Designing an antibody Fv against a Bacillus phenylacetate degradation protein

The target is a phenylacetate degradation protein from an unclassified Bacillus, possibly a single domain of it, and its residues are written without a prefix: MNNEEHEIHRKYHRHIFEKMEQEPFAQFLGIQLIEMGEGTAKAKLDVKNESMLNSHGTIHGAIIFALADYVFAAACNSYGKTAVGLSTTINFISAAKKDYRLEAEAMEEKRNNRIGWYKINVTCRGDLIATMEAIAYRKKEYFIEDRCQDE

The starting Fv, with heavy (H:) and light (L:) chains each numbered sequentially, is: VH: EVQLVESGGGLVQPGGSLRLSCAASGFTFSNPYMHWVRQAPGKGLEWVASIKLNNDRTSYADSVKGRFTISADTSKNTAYLQMNSLRAEDTAVYYCARFDFDLDSGKRVGPDPYYWGQGTLVTVSS VL: DIQMTQSPSSLSASVGDRVTITCRASQSIYDYLAWYQQKPGKAPKLLIYSATTLQSGVPSRFSGSRSGTDFTLTISSLQPEDFATYYCQQDSGYTLIWTFGQGTKVEIK

Predicted structure:
Amino acid sequence: MNNEEHEIHRKYHRHIFEKMEQEPFAQFLGIQLIEMGEGTAKAKLDVKNESMLNSHGTIHGAIIFALADYVFAAACNSYGKTAVGLSTTINFISAAKKDYRLEAEAMEEKRNNRIGWYKINVTCRGDLIATMEAIAYRKKEYFIEDRCQDE
Amino acid sequence: EVQLVESGGGLVQPGGSLRLSCAASGFTFSNPYMHWVRQAPGKGLEWVASIKLNNDRTSYADSVKGRFTISADTSKNTAYLQMNSLRAEDTAVYYCARFDFDLDSGKRVGPDPYYWGQGTLVTVSS
Amino acid sequence: DIQMTQSPSSLSASVGDRVTITCRASQSIYDYLAWYQQKPGKAPKLLIYSATTLQSGVPSRFSGSRSGTDFTLTISSLQPEDFATYYCQQDSGYTLIWTFGQGTKVEIK
């Protein structure tokens, strides 16, 4: 466990949260970041757009994946260190209906200097609708370090 | 000069409706938070509602949920509070407040990270 | 929901006294805490943000500190203009909810 990373999380929580919340794709879909902790995140999506349904009238698997992937991204970037996804495996367990809230939660299982392992659950009204396992590649650089404003 | 100006307060009967406005000027940032806070006569500050202007994320105090609606028009740099089913306990001075965070600098921006208007009085009385 | 417990609700003090006001958060709020001063008929005035950062133009006799979920506003030497009501305020960006303490009225002894 890198003590510096926990200090960066605590000191720059607002910057990291705002960066994740302002992601253009999440805003386009209407995904809202609710919580972000050290290697954890929670997000929600209220699916009201008919364009987000599959041919059977339930929420499209791609939308469920987009929510899971977003909350994974928030969790793995929560230390202010640039992290990108390497691998995800999602299992769709139950269908979800339009007009109900999807909720997703990501939890870090383990991290080292290069790799983070994450587990994500997606629920609707308390019922599990998908699970995802994800691996993040962690870069050395912090995206929230103070930048020199003088050139 | 940065300013917030509330308007739309007044006297209204119980069960009535009123719409408050908060016009912001002098701000240069596109991603503000806007808040409504009220203060009943002789009482403390009570948060009412918030909106994140860039994604319309909203939150409400339990005391007003279902009766009040916060909204914004970013083209006019103005936030609104639609108050329906008003009750005597809604009588208060209503303040708007604004917070800006510049993602590019990672800093709160402006000379004051929390700007407040001067308030508008809402009186709910028979 | 996060609760902010502010104490005392009122105090009497003389010019020159050291005054402390405390707020306790019901859970971790990082440094998302502000202190305000309010005089009758006026909007709240920001004193301290991010728990410890003094707002520009606020006299250095005001300071904020944090220990875990306990937050303190200190006025090192009370001045005549400091008789007012003080509020702490939790500003949680991640819940989009504001929570105020009940206030502390500082009065002339």
């Amino acid at each position: 466990m890198n003590n510096e990373e926990h200090e960066i999380h605590r000191k720059y929580h607002r910057h990291i949260f705002e960066k994740m919340e302002q992601e253009p794709f999440a805003q386009f879909l209407g995904i809202q970041l609710i919580e972000m902790g050290e290697g954890t995140a929670k997000a929600k999506l209220d699916v009201k757009n008919e364009s987000m349904l599959n041919s059977h009238g339930t929420i499209h698997g791609a939308i469920i994946f987009a929510l899971a992937d977003y909350v994974f991204a928030a969790a793995c970037n929560s230390y202010g260190k640039t992290a990108v996804g390497l691998s995800t495996t999602i299992n769709f367990i139950s269908a979800a209906k339009k007009d109900y809230r999807l909720e997703a939660e990501a939890m870090e299982e383990k991290r080292n200097n290069r790799i983070g392992w994450y587990k994500i659950n997606v629920t609707c009204r308390g019922d599990l609708i998908a699970t995802m396992e994800a691996i993040a590649y962690r870069k050395k650089e912090y995206f929230i370090e103070d930048r020199c404003q003088d050139e | 000069e940065v300013q917030l100006v509330e308007s739309g307060g007044g006297l209204v009967q119980p069960g009535g409706s009123l719409r408050l406005s908060c016009a912001a000027s002098g701000f240069t940032f596109s991603n503000p938070y806007m808040h409504w806070v009220r203060q009943a006569p002789g009482k403390g500050l009570e948060w009412v509602a918030s909106i994140k202007l860039n994604n319309d994320r909203t939150s409400y105090a339990d005391s007003v949920k279902g009766r009040f609606t916060i909204s914004a028009d970013t083209s006019k740099n103005t936030a609104y509070l639609q108050m329906n089913s008003l009750r005597a306990e809604d009588t208060a001075v209503y303040y708007c407040a604004r917070f800006d965070f510049d993602l590019d600098s990672g800093k709160r921006v402006g000379p004051d990270p929390y700007y407040w208007g001067q308030g508008t009085l809402v009186t709910v009385s028979s | 929901d996060i609760q902010m417990t502010q104490s005392p609700s009122s105090l009497s003090a003389s010019v020159g006294d050291r005054v402390t006001i405390t707020c306790r958060a019901s859970q971790s709020i990082y440094d998302y805490l502000a202190w305000y001063q309010q005089k009758p008929g006026k909007a709240p005035k920001l004193l301290i943000y991010s728990a410890t950062t003094l707002q520009s133009g606020v006299p250095s006799r005001f300071s904020g500190s944090r220990s875990g979920t306990d937050f303190t506003l200190t006025i090192s030497s009370l001045q005549p203009e400091d008789f007012a009501t003080y509020y702490c305020q939790q500003d949680s960006g991640y819940t989009l909810i504001w929570t105020f303490g009940q206030g502390t009225k500082v009065e002339i002894k």

All structures and effects on binding described here are inferred by computation, and none has been measured.

The first mutant, H:V109P, scores about level with the starting design, which remains the incumbent. Neither valine nor proline at this CDR-H3 position makes lasting contact with the target, and the loop appears to tolerate proline's rigid backbone here.

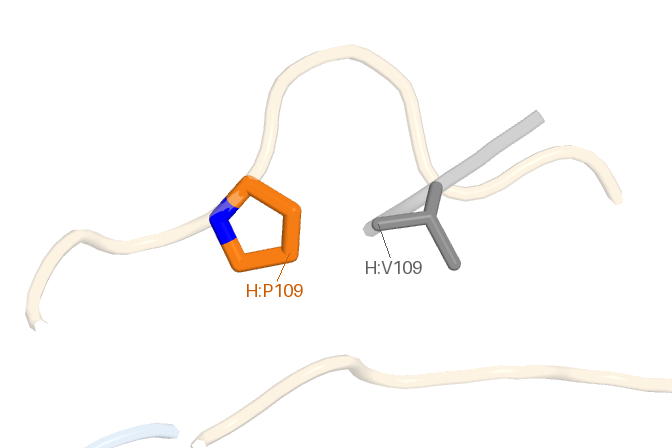
H:V109P, with the old binder laid onto the new pose and no target residue near enough to draw; close-ups show old side chains in gray, new ones in orange and target residues in blue. Only one of the repeated predictions is pictured each time, with dashes for its possible hydrogen bonds; only those that persist from model to model count as bonds in the text.

H:N54S + H:Y114E + L:Y30M comes out far behind in the prediction, with no reliable bound pose. H:N54 and H:Y114 only graze the target in the incumbent, but L:Y30, in CDR-L1, hydrogen-bonds to H9 and lies against H9, R10 and H13. Methionine has neither the ring nor the hydroxyl, making it a plausible cause, though the three substitutions are not separated.

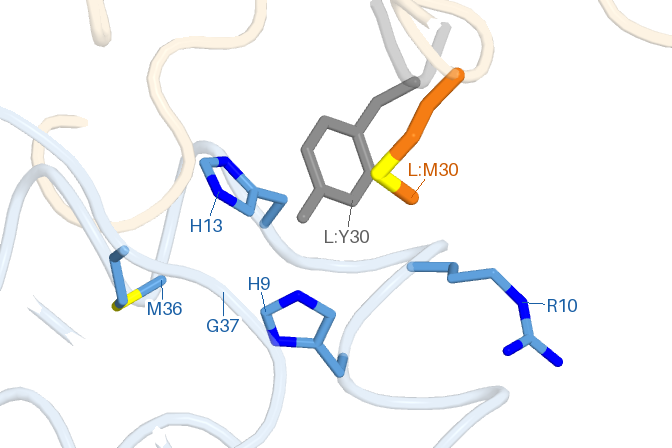
L:Y30M, laid onto the earlier pose, with target H9, R10, H13, M36 and G37.

H:Y33F + H:R57S + H:L103F is strongly disfavored by the calculation and also yields no dependable pose. Phenylalanine removes the hydroxyl with which H:Y33 can hydrogen-bond to E18. Serine cannot reproduce the salt bridge from H:R57 to E21 and is probably too short for its hydrogen bond to the L33 backbone. H:L103, which rests on E18, K19 and Q22, becomes bulkier. Any of these could contribute.

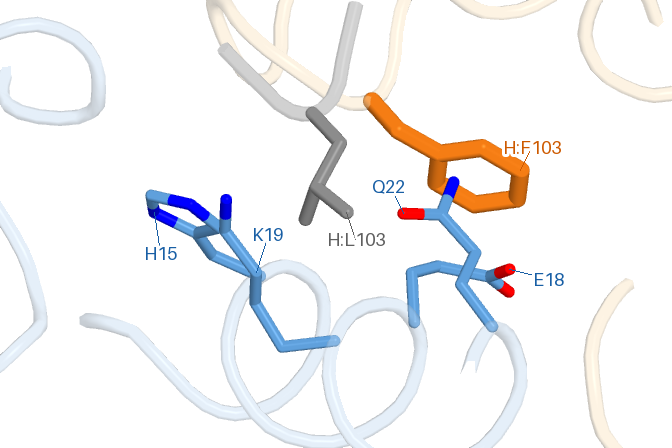
H:L103F beside target H15, E18, K19 and Q22.

H:N54S + H:F101Y + L:Y32E is expected to help, and all three substitutions enter the new incumbent. In CDR-H2, H:S54 hydrogen-bonds to Q22, which the asparagine only brushed. In CDR-H3, H:F101 lay against H15 and E18; the tyrosine lies against R14 and E18 and hydrogen-bonds to the H15 backbone. In CDR-L1, L:Y32 packed against H13 and R14, hydrogen-bonding to H13 and the R14 backbone; glutamate keeps the packing on R14 and pairs with its positive charge.

The pose shifts as well. The H:L103 backbone gains a hydrogen bond to H15, while packing is lost between H:Y33 and E18, H:F99 and R14, and L:Y94 and E35. The new polar contacts seem to outweigh the losses, but the credit belongs to the set.

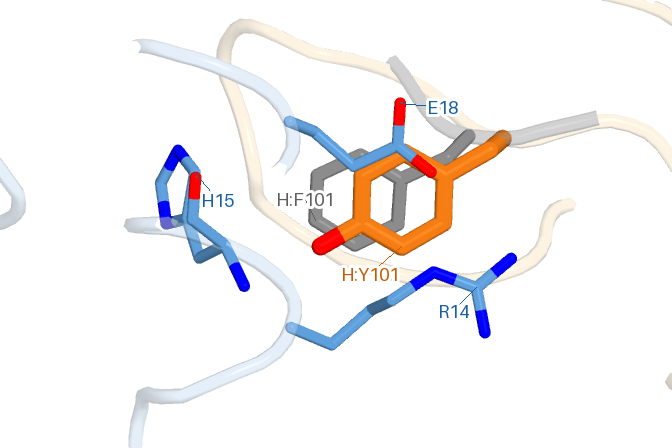
H:F101Y among target R14, H15 and E18.

L:E32D scores below the incumbent. Aspartate keeps the charge but is one methylene shorter, and it gives up both the salt bridge and the packing with R14, merely skimming H13. H:F99 and L:Y94 recover their packing on R14 and E35, without making up the difference. This suggests that an acid here needs glutamate's reach.

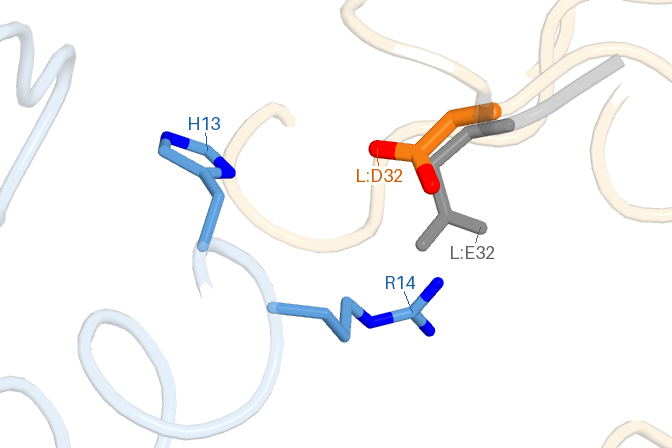
L:E32D with target H13 and R14.

H:L103F + H:S105T + L:D91L is computed to be highly unfavorable, and no trustworthy pose emerges. L:D91, in CDR-L3, holds R14 through a salt bridge and a hydrogen bond from its own backbone, and leucine offers that arginine no countercharge. H:S105 has little contact to lose, only glancing off H15. The larger side chain at H:103 may add to the damage.

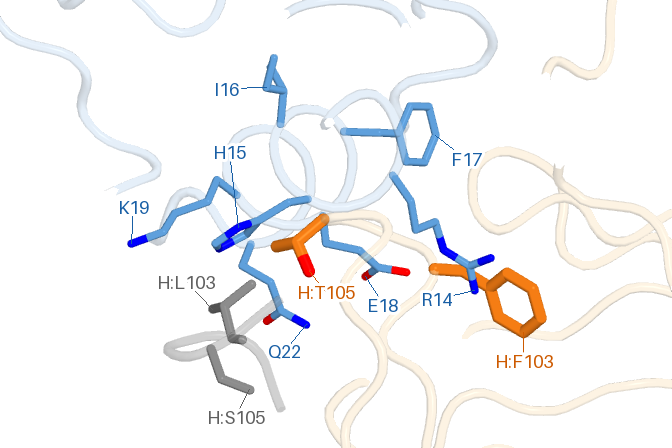
H:L103F + H:S105T, laid onto the earlier pose, with target R14 through K19 and Q22.

H:N55D + L:S92F + L:Y94G is expected to hurt badly, and the complex cannot be placed with confidence. Glycine strips away the CDR-L3 ring that covers H13 and F17. The other positions have only faint contacts, but H:D55 would put a negative charge near E21, and L:F92 would add bulk near R14. Lost packing, repulsion and crowding are all possible explanations.

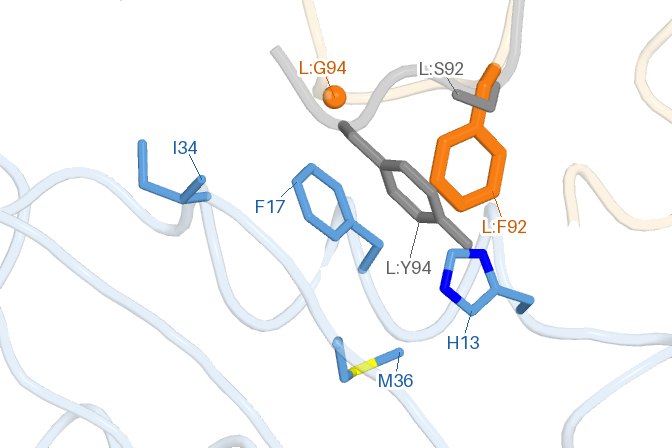
L:Y94G + L:S92F, laid onto the earlier pose, with target H13, F17, I34 and M36.

H:S54N + H:F99L + L:Y94N comes out behind in the prediction. Restoring asparagine at H:54 forfeits the hydrogen bond to Q22, while H:99 stays at the fringe of R14 with either side chain. L:N94 still meets F17 but no longer covers H13. The pose moves, breaking the bond from H:Y101 to the H15 backbone and the salt bridge from L:E32 to R14, although it also ends a close approach between the positive H:R108 and R14. Substitutions can thus disturb contacts made by unchanged residues.

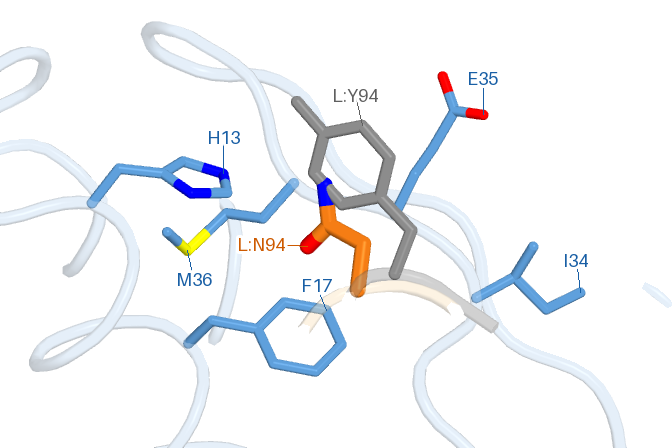
L:Y94N with target H13, F17, I34, E35 and M36.

H:Y101N + H:L103Y + L:Y94N scores far below the incumbent and has no convincing pose. Two tyrosines that lie against the target, H:Y101 on R14 and E18 and L:Y94 on H13 and F17, become small amides, while the leucine over E18, K19 and Q22 grows into a ring. The fit probably suffers in several places at once.

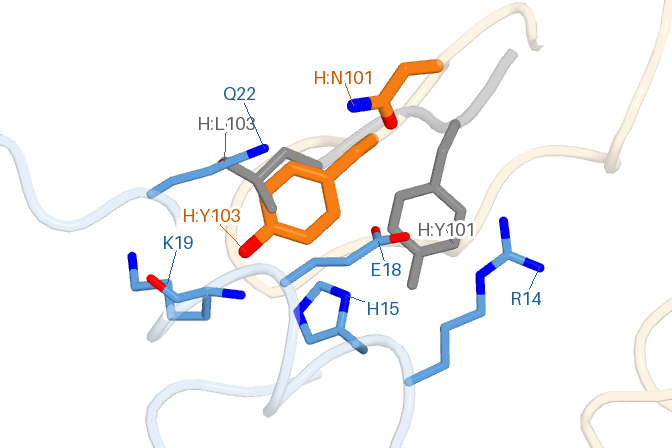
H:L103Y + H:Y101N with target R14, H15, E18, K19 and Q22.

The calculation strongly disfavors L:D91H, which on its own leaves the pose unresolved. Histidine is larger than aspartate and cannot supply the negative charge for the salt bridge to R14. Together with the earlier leucine mutant, this points to a need for an acid here, even with L:E32 available to the same arginine.

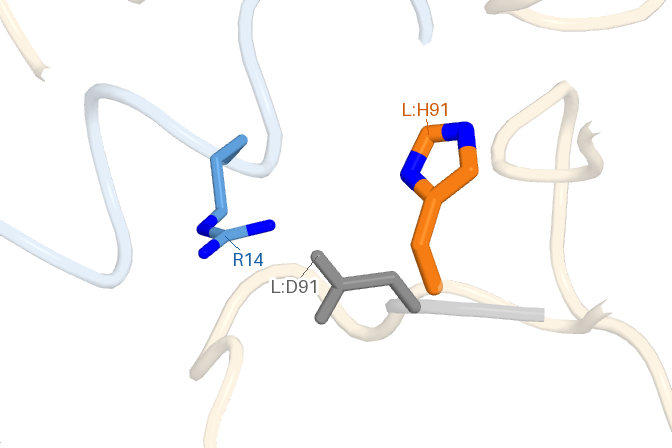
L:D91H, laid onto the earlier pose, with target R14.

H:R57G is computed to be very unfavorable, again without a reliable pose. In the incumbent, this CDR-H2 arginine forms a salt bridge with E21 and rests against Q32 on a target strand. Glycine can do neither and may also loosen the loop.

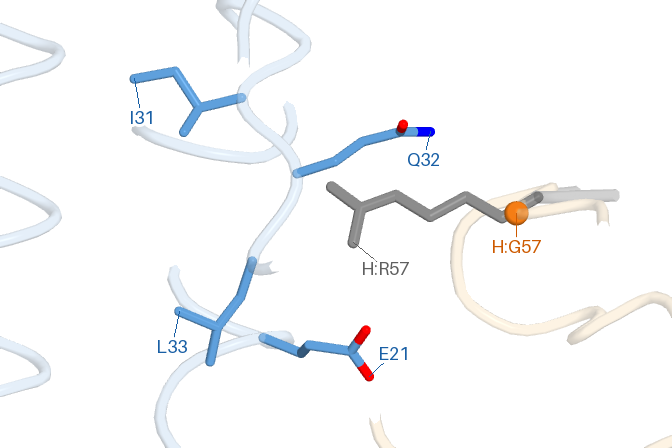
H:R57G with target E21, I31, Q32 and L33.

L:S92N comes out far ahead in the prediction and joins the incumbent. The serine only grazed R14, and the asparagine has no persistent target contact, so its own contacts do not explain the gain. Nearby, L:Y94 acquires a hydrogen bond to H13 and packing against L33 and I34, while the L:D91 backbone loses its bond to R14. A reasonable inference is that asparagine reshapes CDR-L3 and seats the tyrosine better.

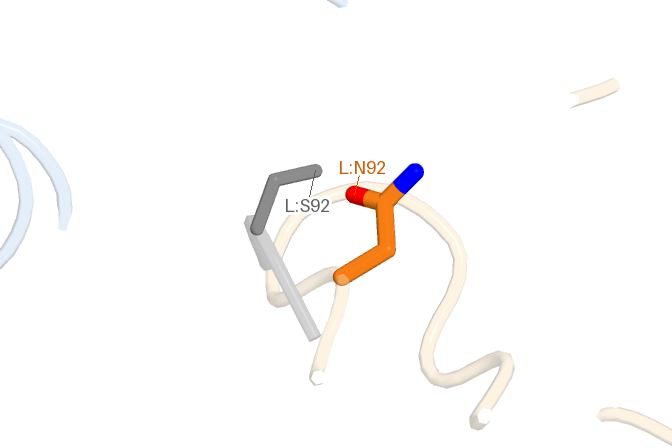
L:S92N, with no target residue near enough to draw.

H:G106P + H:R108K + L:Y94N is expected to hurt greatly. In the incumbent, L:Y94 spans H13, F17 and the strand from L33 to M36, hydrogen-bonding to H13 and the M36 backbone. Asparagine retains only the packing on F17. H:106 and H:108, formerly near H15 and R14, now brush the target's tail at E145 to R147. L:E32 trades its salt bridge for hydrogen bonds to H13 and the R14 backbone, and H:Y33 regains packing on E18, but the bonds from H:N55 to E21 and H:L103 to H15 disappear. The missing ring is a likely contributor, though it is not isolated.

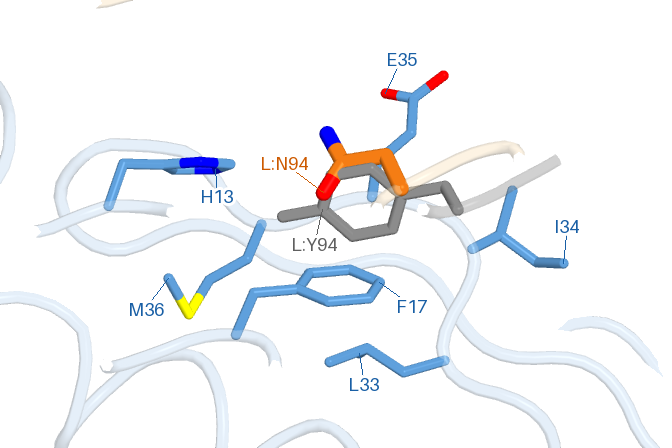
L:Y94N with target H13, F17 and L33 through M36.

H:G106P + H:V109P + L:Y94N likewise scores far below the incumbent. L:N94 again keeps only F17, and the prolines just graze R147 and Y12. The same H:N55 and H:L103 hydrogen bonds are lost, and gains by H:Y33 on E18 and L:E32 on H13 do not compensate. Since H:V109P was neutral in the starting design, suspicion falls on the two substitutions shared with the previous mutant, either or both of which may be responsible.

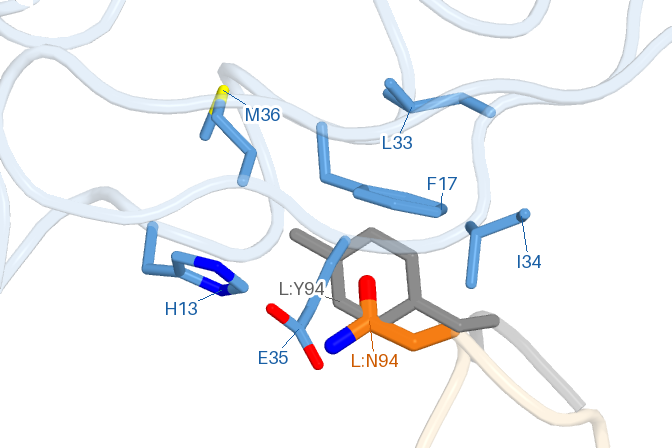
L:Y94N beside target H13, F17, L33, I34, E35 and M36.

H:R57Q is heavily disfavored by the calculation. Glutamine is fairly long and polar but uncharged; it loses the salt bridge to E21 and only skims Q32. As with the serine and glycine mutants, the result suggests that this position needs arginine's combination of charge and length.

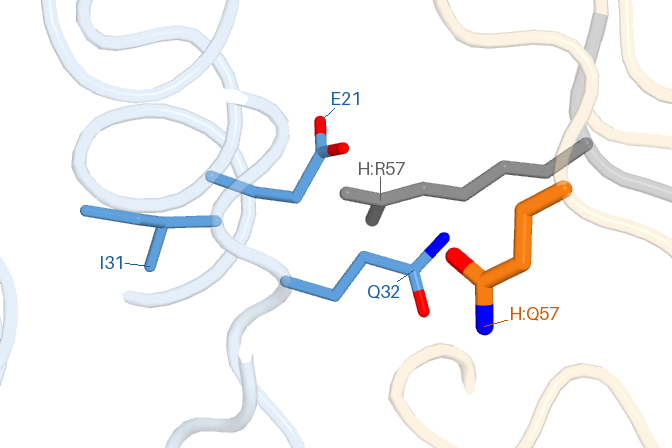
H:R57Q with target E21, I31 and Q32.

The best design overall carries H:N54S + H:F101Y + L:Y32E + L:S92N. It scores far above the starting design, and its interface is predicted with confidence. Its sequence is: VH: EVQLVESGGGLVQPGGSLRLSCAASGFTFSNPYMHWVRQAPGKGLEWVASIKLSNDRTSYADSVKGRFTISADTSKNTAYLQMNSLRAEDTAVYYCARFDYDLDSGKRVGPDPYYWGQGTLVTVSS VL: DIQMTQSPSSLSASVGDRVTITCRASQSIYDELAWYQQKPGKAPKLLIYSATTLQSGVPSRFSGSRSGTDFTLTISSLQPEDFATYYCQQDNGYTLIWTFGQGTKVEIK

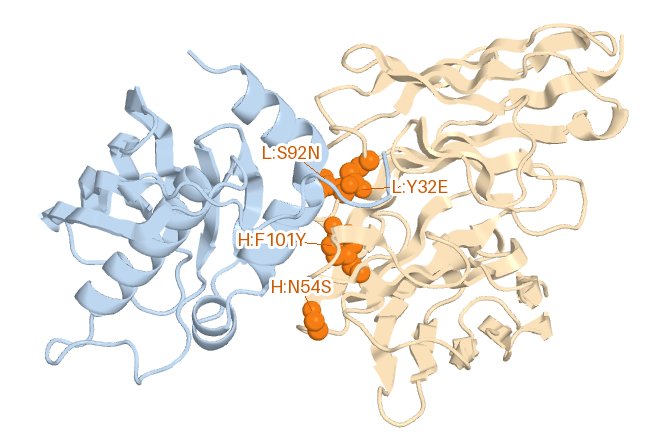
The whole final complex, with the target pale blue, the binder pale orange and side chains that differ from the start as orange spheres.

On this target, the predictions favor complementary charges along the helical face that bears R14, E18 and E21. R14 takes acids, with aspartate at L:91 and glutamate preferred over aspartate at L:32. E21 takes arginine at H:57, supported in the model by H:K52, which pairs with both E18 and E21. Neutral polar side chains complete this region: H:Y33 bonds to E18, H:N55 to E21, and H:N31 and H:S54 to Q22.

The predictions also favor tyrosines that both pack and hydrogen-bond, with L:Y30 over H9, R10 and H13, L:Y94 between H13, F17 and the L33 to M36 strand, and H:Y101 along R14, H15 and E18. Leucine at H:103 covers E18 and Q22, and asparagine at L:92 appears to help indirectly. The clearest things to avoid are removing the charge at L:91 or H:57 and shortening the acid at L:32. Replacing those tyrosines with nonaromatic residues, putting a ring at H:103 and placing proline at H:106 also look unfavorable, though each was tested only alongside other substitutions.